Mutations in a nanobody against an HMA domain-containing protein

The target is an HMA domain-containing protein from Marchantiales.

Target sequence: MSNSGYNEFFNYMPQLVQEDGSSDEDEGLITVVLKMPLLTDESEERVQQKLKAVEGVSSVHIDVTRHKVTVKGTAEPATVLAKARKVMPQTELW

Starting nanobody, numbered sequentially rather than by an antibody scheme: QVQLQESGGGLVQAGGSLRLSCVASGRTEGIGPMVWFRQAPGKERKFVAAIWDEDTIYAESVKGRFTISRDNAKNTVHLQMNSLKPEDTAVYYCHSVDYPADEVYWGKGTQVTVSS

Co-folded model of the target and the binder:
């Protein structure tokens, strides 16, 4: 019994899953950069969670001290902006 | 370029008050909120309070004790600190961002020491 649970398929699965990140050059990806002037270290997690929940959002990167939020995915910029403004009405596109 | 200068720090007994000021000078058109941060010895800088237009926000640890305000005739922001506690001891930094230039500005900091 060769197993290890490590048949050849198992070896492929961990490698594929572990190292494969989505490419930023994927066709159809949109990057939306937001200016969120009242962002703080205390609100960062909540903002992250709210924006990540938007359909089509793949990633959210927050630079708290610059008040810069970078949203990547397939979601339209207007949709992302509208959601961000529900969290912080002062939000603008960068 | 923007320059930020803090003043008003010092030594005060617990329960006392201090008023910090931050003056922004230089090319201040388009700069973002004026923000206070503080850094206790050996700790990371932490948000304290910010003012943007008429909106203010405060860290939970200072709500009800600190008040941020802006002098519209000057590029000066004040932090009124009441009911000071030893845990408020830190260097306080003024901070802003020039959004068009994507540049971050910090003052040199002012020491606040609260003794029991």
């Amino acid at each position: 019994m060769s197993n290890s649970g490590y048949n050849e398929f198992f070896n492929y699965m961990p490698q594929l899953v572990q190292e494969d990140g989505s490419s930023d050059e994927d066709e159809g990806l949109i990057t939306v950069v937001l200016k969120m002037p009242l962002l703080t270290d205390e609100s960062e997690e909540r903002v992250q969670q709210k924006l990540k929940a938007v359909e089509g959002v793949s990633s959210v990167h927050i630079d708290v001290t610059r008040h810069k939020v970078t949203v990547k995915g397939t979601a339209e910029p207007a949709t992302v902006l509208a959601k961000a403004r529900k969290v912080m009405p002062q939000t603008e596109l960068w | 370029q923007v320059q930020l200068q803090e003043s008003g720090g010092g030594l005060v007994q617990a329960g006392g008050s201090l008023r910090l000021s931050c003056v922004a000078s230089g090319r201040t058109e388009g700069i973002g909120p004026m923000v206070w941060f503080r850094q206790a010895p050996g700790k990371e800088r932490k948000f304290v309070a910010a003012i943007w237009d008429e909106d203010t926000i405060y860290a939970e640890s200072v709500k009800g004790r600190f008040t941020i305000s802006r002098d519209n005739a000057k590029n000066t922001v004040h932090l009124q600190m009441n009911s000071l506690k030893p845990e408020d001891t830190a260097v306080y930094y003024c901070h802003s961002v020039d959004y068009p230039a994507d540049e971050v500005y910090w003052g040199k900091g002012t020491q606040v020491t609260v003794s029991s």

All structures and effects on binding are computed predictions, not measurements.

In round 1, P33E+D55E is predicted to impair binding severely when introduced into the starting binder. P33 in CDR1 originally rests against target P37 and H67, and D55 in CDR2 hydrogen-bonds to target Q90. The variant cannot be placed reliably on the target. A charge beside the target's proline may be costly, but the two mutations are not tested separately.

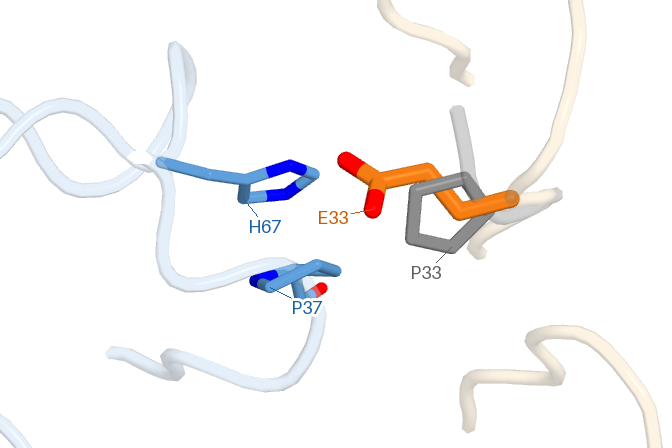
P33E overlaid on the earlier pose near target P37 and H67, with the old side chain gray, the new one orange and target residues blue. Only one of the repeated predictions is pictured each time, with dashes for its possible hydrogen bonds; the discussion ignores those that don't recur across predictions.

In round 2, the binder bearing G32D+W52Y is expected to bind better than the starting design. Position 32 in CDR1 has no stable contact before or after, and the smaller Y52 in CDR2 meets target P37, L38 and Q90 as tryptophan did. Contact with target P37 passes from binder P33 to Y99. These small shifts do not clearly explain the gain. Both mutations are carried forward.

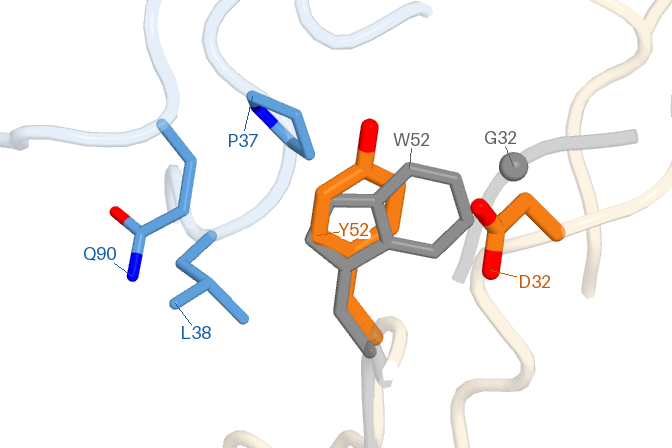
W52Y and G32D with target P37, L38 and Q90.

In round 3, with the best design so far as the baseline, V35I+Y52F+D102F sharply lowers predicted affinity, leaving no dependable binding mode. V35 in CDR1 only grazed target H67. Y52 loses its hydroxyl, and D102 in CDR3 loses the charge that paired with target R66 and K68. Any of these could contribute.

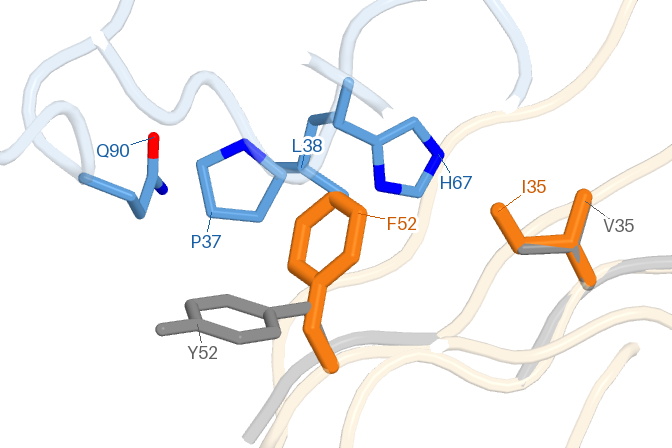
Y52F and V35I overlaid on the earlier pose, with target P37, L38, H67 and Q90.

In round 4, when D55R+Y58D+D102E is modeled, the complex is strongly destabilized. R55 loses the hydrogen bond to target Q90, while position 58 in CDR2 remains marginal to target E42. The longer E102 keeps the salt bridge to target K68 and hydrogen-bonds to target W94, but lets go of target R66. Conserving that charge thus does not conserve its contacts.

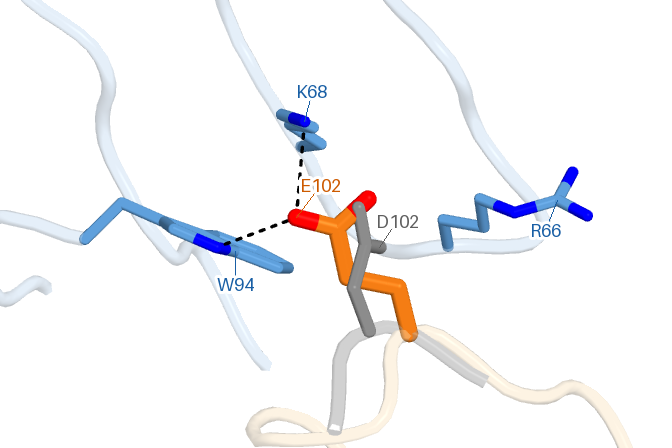
D102E with target R66, K68 and W94.

In round 5, Y52K+Y99R+D102Y greatly decreases the binder's predicted affinity, and its position on the target becomes uncertain. Y99 in CDR3 had lain against target K35, P37, H67 and W94. Replacing two contacting rings with cations and removing an acid plausibly suits this lysine- and arginine-bearing surface poorly.

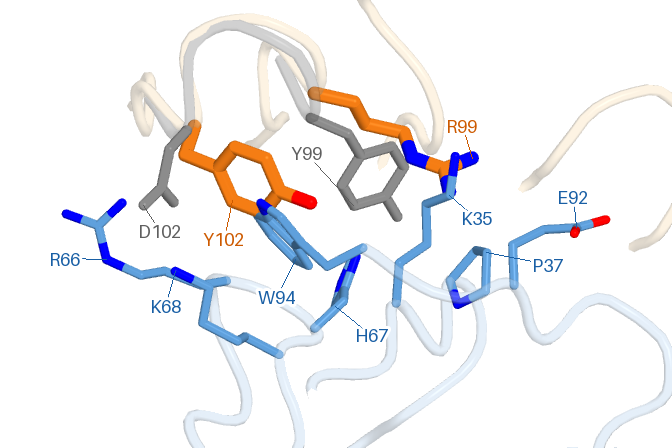
D102Y and Y99R overlaid on the earlier pose, with target K35, R66, H67, K68 and W94 among the residues shown.

In round 6, the P33V variant is predicted to bind more strongly than the best design so far. Valine touches target H67 as proline did, and binder framework residue F37 gains contact with target T65. Valine stays small and nonpolar while freeing the backbone from proline's ring, which may let the binder settle more closely. P33V is retained.

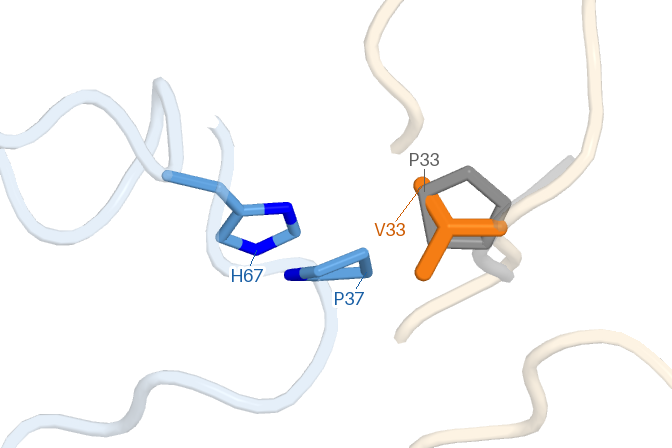
P33V with target P37 and H67.

In round 7, introducing A50Y+V104W is predicted to impair binding severely, with no credible placement of the binder. A50 in CDR2 was at the fringe of target L38, and V104 in CDR3 sat against target R66. Both become bulky aromatics, so crowding is a plausible cause.

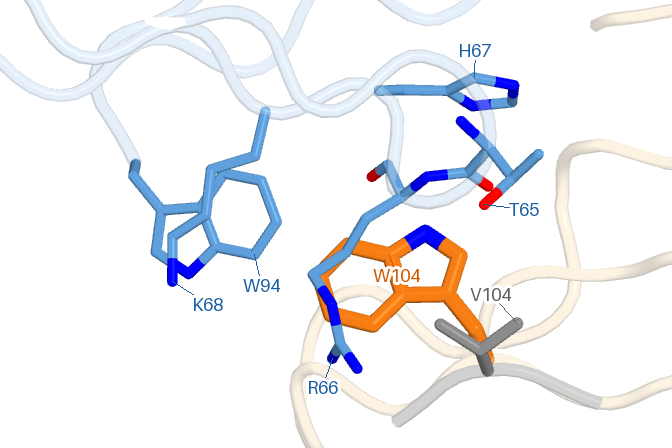
V104W overlaid on the earlier pose, with target T65, R66, H67, K68 and W94.

In round 8, the binder bearing V97Y is expected to bind less well than the best design so far. This CDR3 position keeps target R66 and H67 and now reaches target W94, while binder D32 forms a salt bridge with target K35. However, neighboring Y99 loses its hydrogen bond to target H67 and its contact with target P37, and binder F37 leaves target T65. The two tyrosines may compete for the same patch.

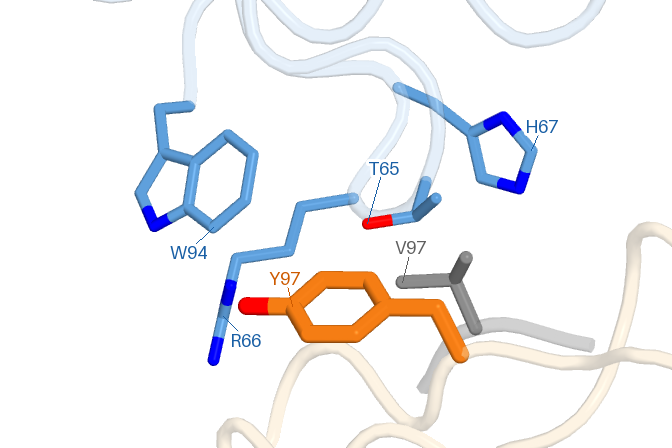
V97Y with target T65, R66, H67 and W94.

In round 9, relative to the best design so far, A50D+Y52L+V104Q sharply lowers predicted affinity and yields no well-defined complex. It puts an acid near the nonpolar target L38, removes the ring that covered target P37, L38 and Q90, and makes the residue against target R66 polar. Their individual costs are unresolved.

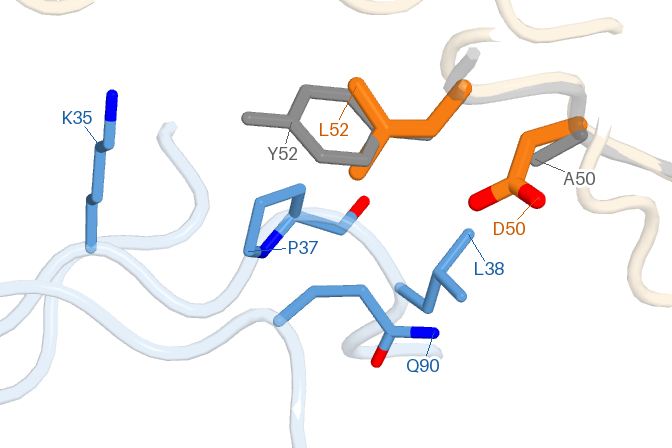
Y52L and A50D overlaid on the earlier pose, with target K35, P37, L38 and Q90.

In round 10, when I57N+Y99F+D102G is modeled, the stability of the complex is about unchanged. N57 in CDR2 stays against target L38 and adds a hydrogen bond to its backbone. F99 keeps target K35, H67 and W94 but loses tyrosine's hydrogen bonds. G102 gives up the salt bridges, retaining only a backbone hydrogen bond to target R66. New contacts, including a salt bridge from binder D32 to target K35, may offset these losses. The mutations are not kept.

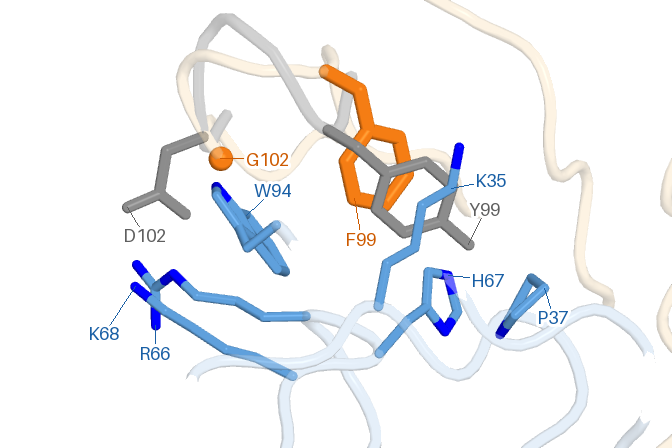
Y99F and D102G with target K35, P37, R66, H67, K68 and W94.

In round 11, the Y99Q change greatly decreases the binder's predicted affinity. Glutamine still touches target K35 and W94 and hydrogen-bonds to the lysine, but no longer reaches target P37 or H67. Binder D102 also loses contact with target W94. With valine at 97, the ring at 99 appears to supply coverage that glutamine cannot.

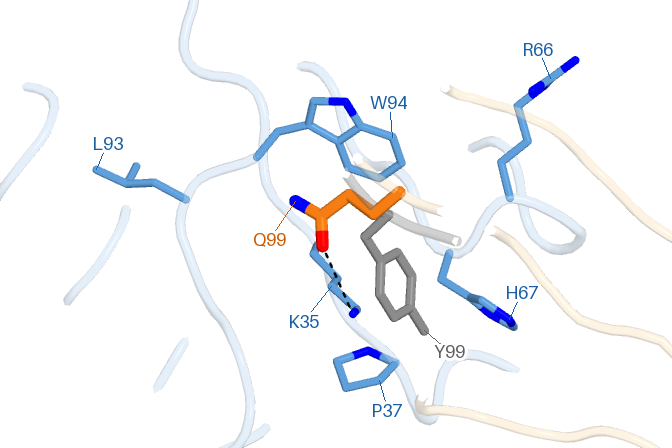
Y99Q with target K35, P37, R66, H67, L93 and W94.

In round 12, the V104Y variant is predicted to bind far less strongly, and no convincing arrangement emerges. This single mutation suggests that the spot against target R66 suits compact valine better than a large ring, consistent with the earlier variant containing V104W.

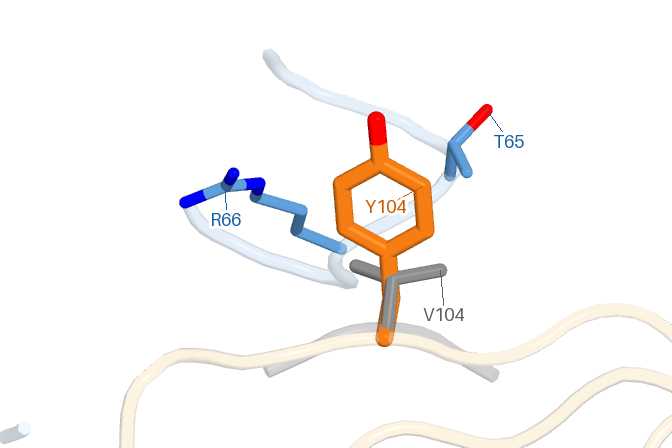
V104Y with target T65 and R66.

In round 13, introducing Y99R is predicted to impair binding severely. Arginine forms a salt bridge with target E92 and a hydrogen bond to the backbone of target L93, but leaves target P37 and H67 and brings positive charge close to target K35. Binder V97 also loses target H67. The new polar contacts apparently cannot make up for the uncovered histidine and likely repulsion.

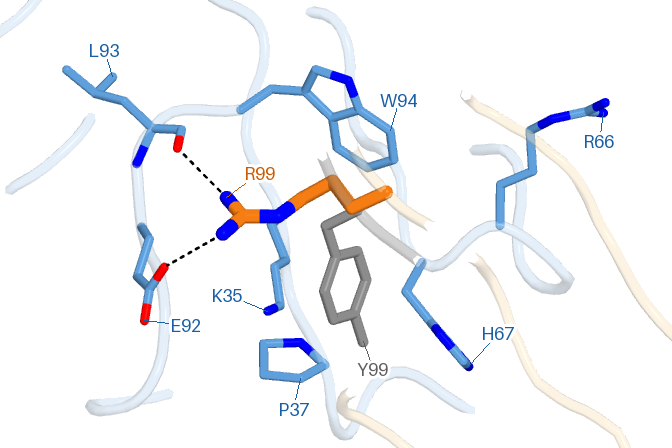
Y99R with target K35, P37, H67, E92, L93 and W94 among the residues shown.

In round 14, the binder bearing D55S+V97I is expected to bind far worse than the best design so far. S55 still hydrogen-bonds to target Q90, and I97 still meets target R66 and H67. Binder Y52 trades contact with target L38 for a hydrogen bond to target K35, and binder F37 loses target T65. These modest changes do not explain so large a drop.

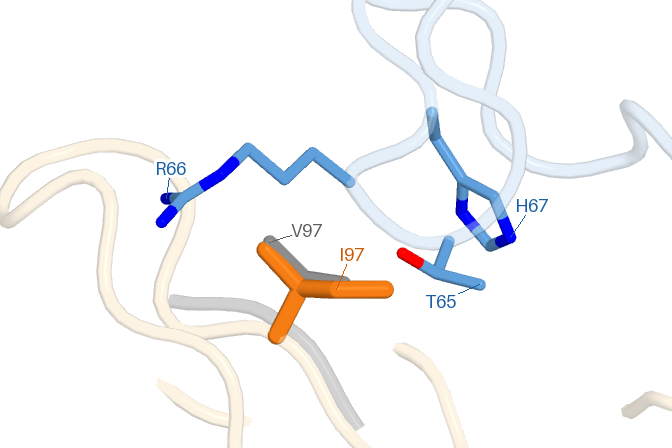
V97I with target T65, R66 and H67.

In round 15, against the same baseline, D102N lowers predicted affinity. Asparagine hydrogen-bonds to target R66 and stays against target W94, but cannot form the salt bridges to target R66 and K68. Because the shape barely changes, the charge probably helps, although round 10 suggests that other changes can compensate for it.

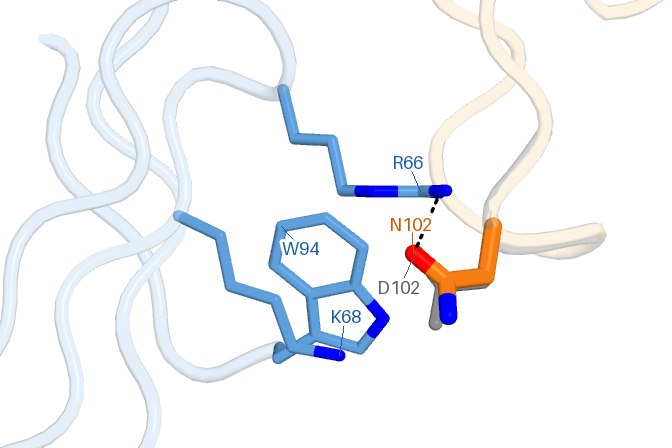
D102N with target R66, K68 and W94.

In round 16, when D55F is modeled, the complex is essentially as stable as before. The ring lies against target Q90 in place of the hydrogen bond, and binder Y52 loses target L38. That hydrogen bond therefore seems replaceable. Aspartate is retained.

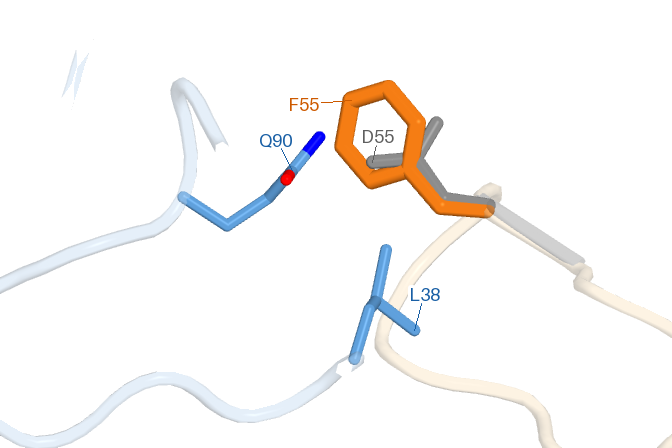
D55F with target L38 and Q90.

In round 17, E29D+V97Y+Y99Q increases the binder's predicted affinity. Position 29 in CDR1 has no persistent contact in either form. Y97 spans target R66, H67 and W94, while Q99 touches only W94. Binder D32 pairs with target K35 and binder V33 gains target P37, though binder D102 loses its backbone hydrogen bond to target R66. V97Y and Y99Q are each unfavorable alone, so the gain suggests that the ring at 97 takes over as glutamine makes room. A contribution from E29D cannot be excluded. All three are carried forward.

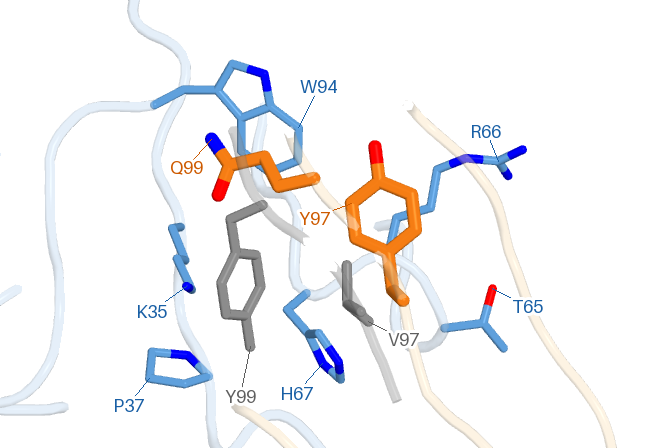
Y99Q and V97Y with target K35, P37, T65, R66, H67 and W94.

In round 18, the V33N+I57L+Q99F variant is predicted to bind far less strongly than the best design so far, and its docking is unresolved. It places a polar group where V33 met target P37 and H67, reshapes the side chain against target L38 and T40, and restores a ring beside binder Y97. Renewed competition between rings is one possible cause.

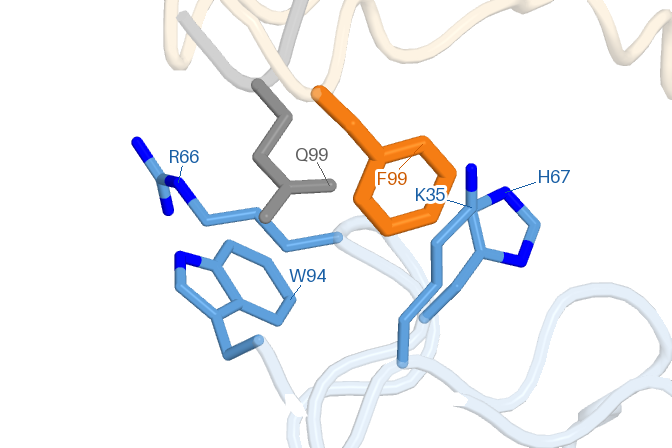
Q99F with target K35, R66, H67 and W94.

In round 19, introducing V33P+Y52W is predicted to impair binding severely, leaving no trustworthy model of the complex. V33 had contacted target P37 and H67, and Y52 target P37 and Q90. Both revert to residues that the starting design accommodated, so the altered loops may now depend on one or both replacements.

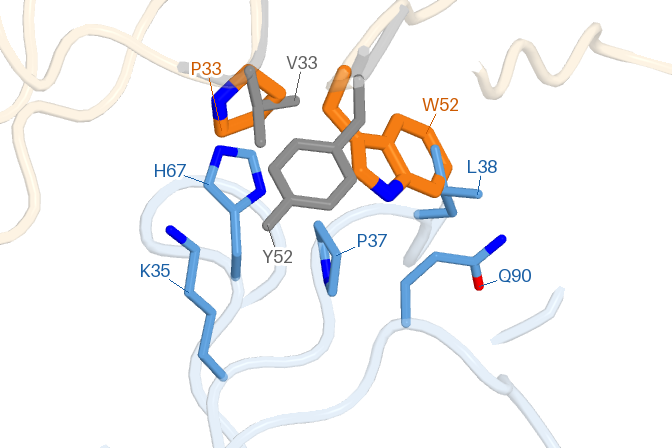
Y52W and V33P overlaid on the earlier pose, with target K35, P37, L38, H67 and Q90.

The best design overall is that of round 17, carrying E29D+G32D+P33V+W52Y+V97Y+Y99Q. Its interface is modeled with confidence, and its predicted binding is far better than that of the starting design.

Final sequence: QVQLQESGGGLVQAGGSLRLSCVASGRTDGIDVMVWFRQAPGKERKFVAAIYDEDTIYAESVKGRFTISRDNAKNTVHLQMNSLKPEDTAVYYCHSYDQPADEVYWGKGTQVTVSS

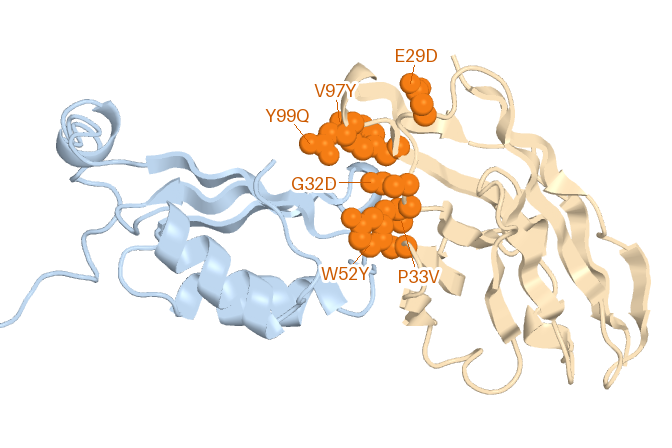
The final complex, with the target pale blue, the binder pale orange and side chains that differ from the start as orange spheres.

For this target, the predictions favor one aromatic ring from CDR3 over target H67 and W94, best supplied by Y97 with glutamine at 99. They favor compact valines at binder position 33, against target P37 and H67, and at 104, against target R66. Tyrosine is the preferred residue at binder position 52, facing target P37 and Q90. Aspartates at 32 and 102 complement target K35 and R66, although only the latter is tested alone. Binder position 55 accepts aspartate or phenylalanine, and I57 covers target L38 and T40. The unmutated binder residues F47 and E60 hold the target's T40 to E42 loop, and H95 and W106 meet target T65, but their preferences are untested.

The predictions disfavor a large ring at binder position 104, arginine at 99, tyrosines at both 97 and 99, and removing the ring at 99 without supplying one at 97. Polar residues at 33 and larger residues at 50 also fare poorly, though only in combination with other mutations.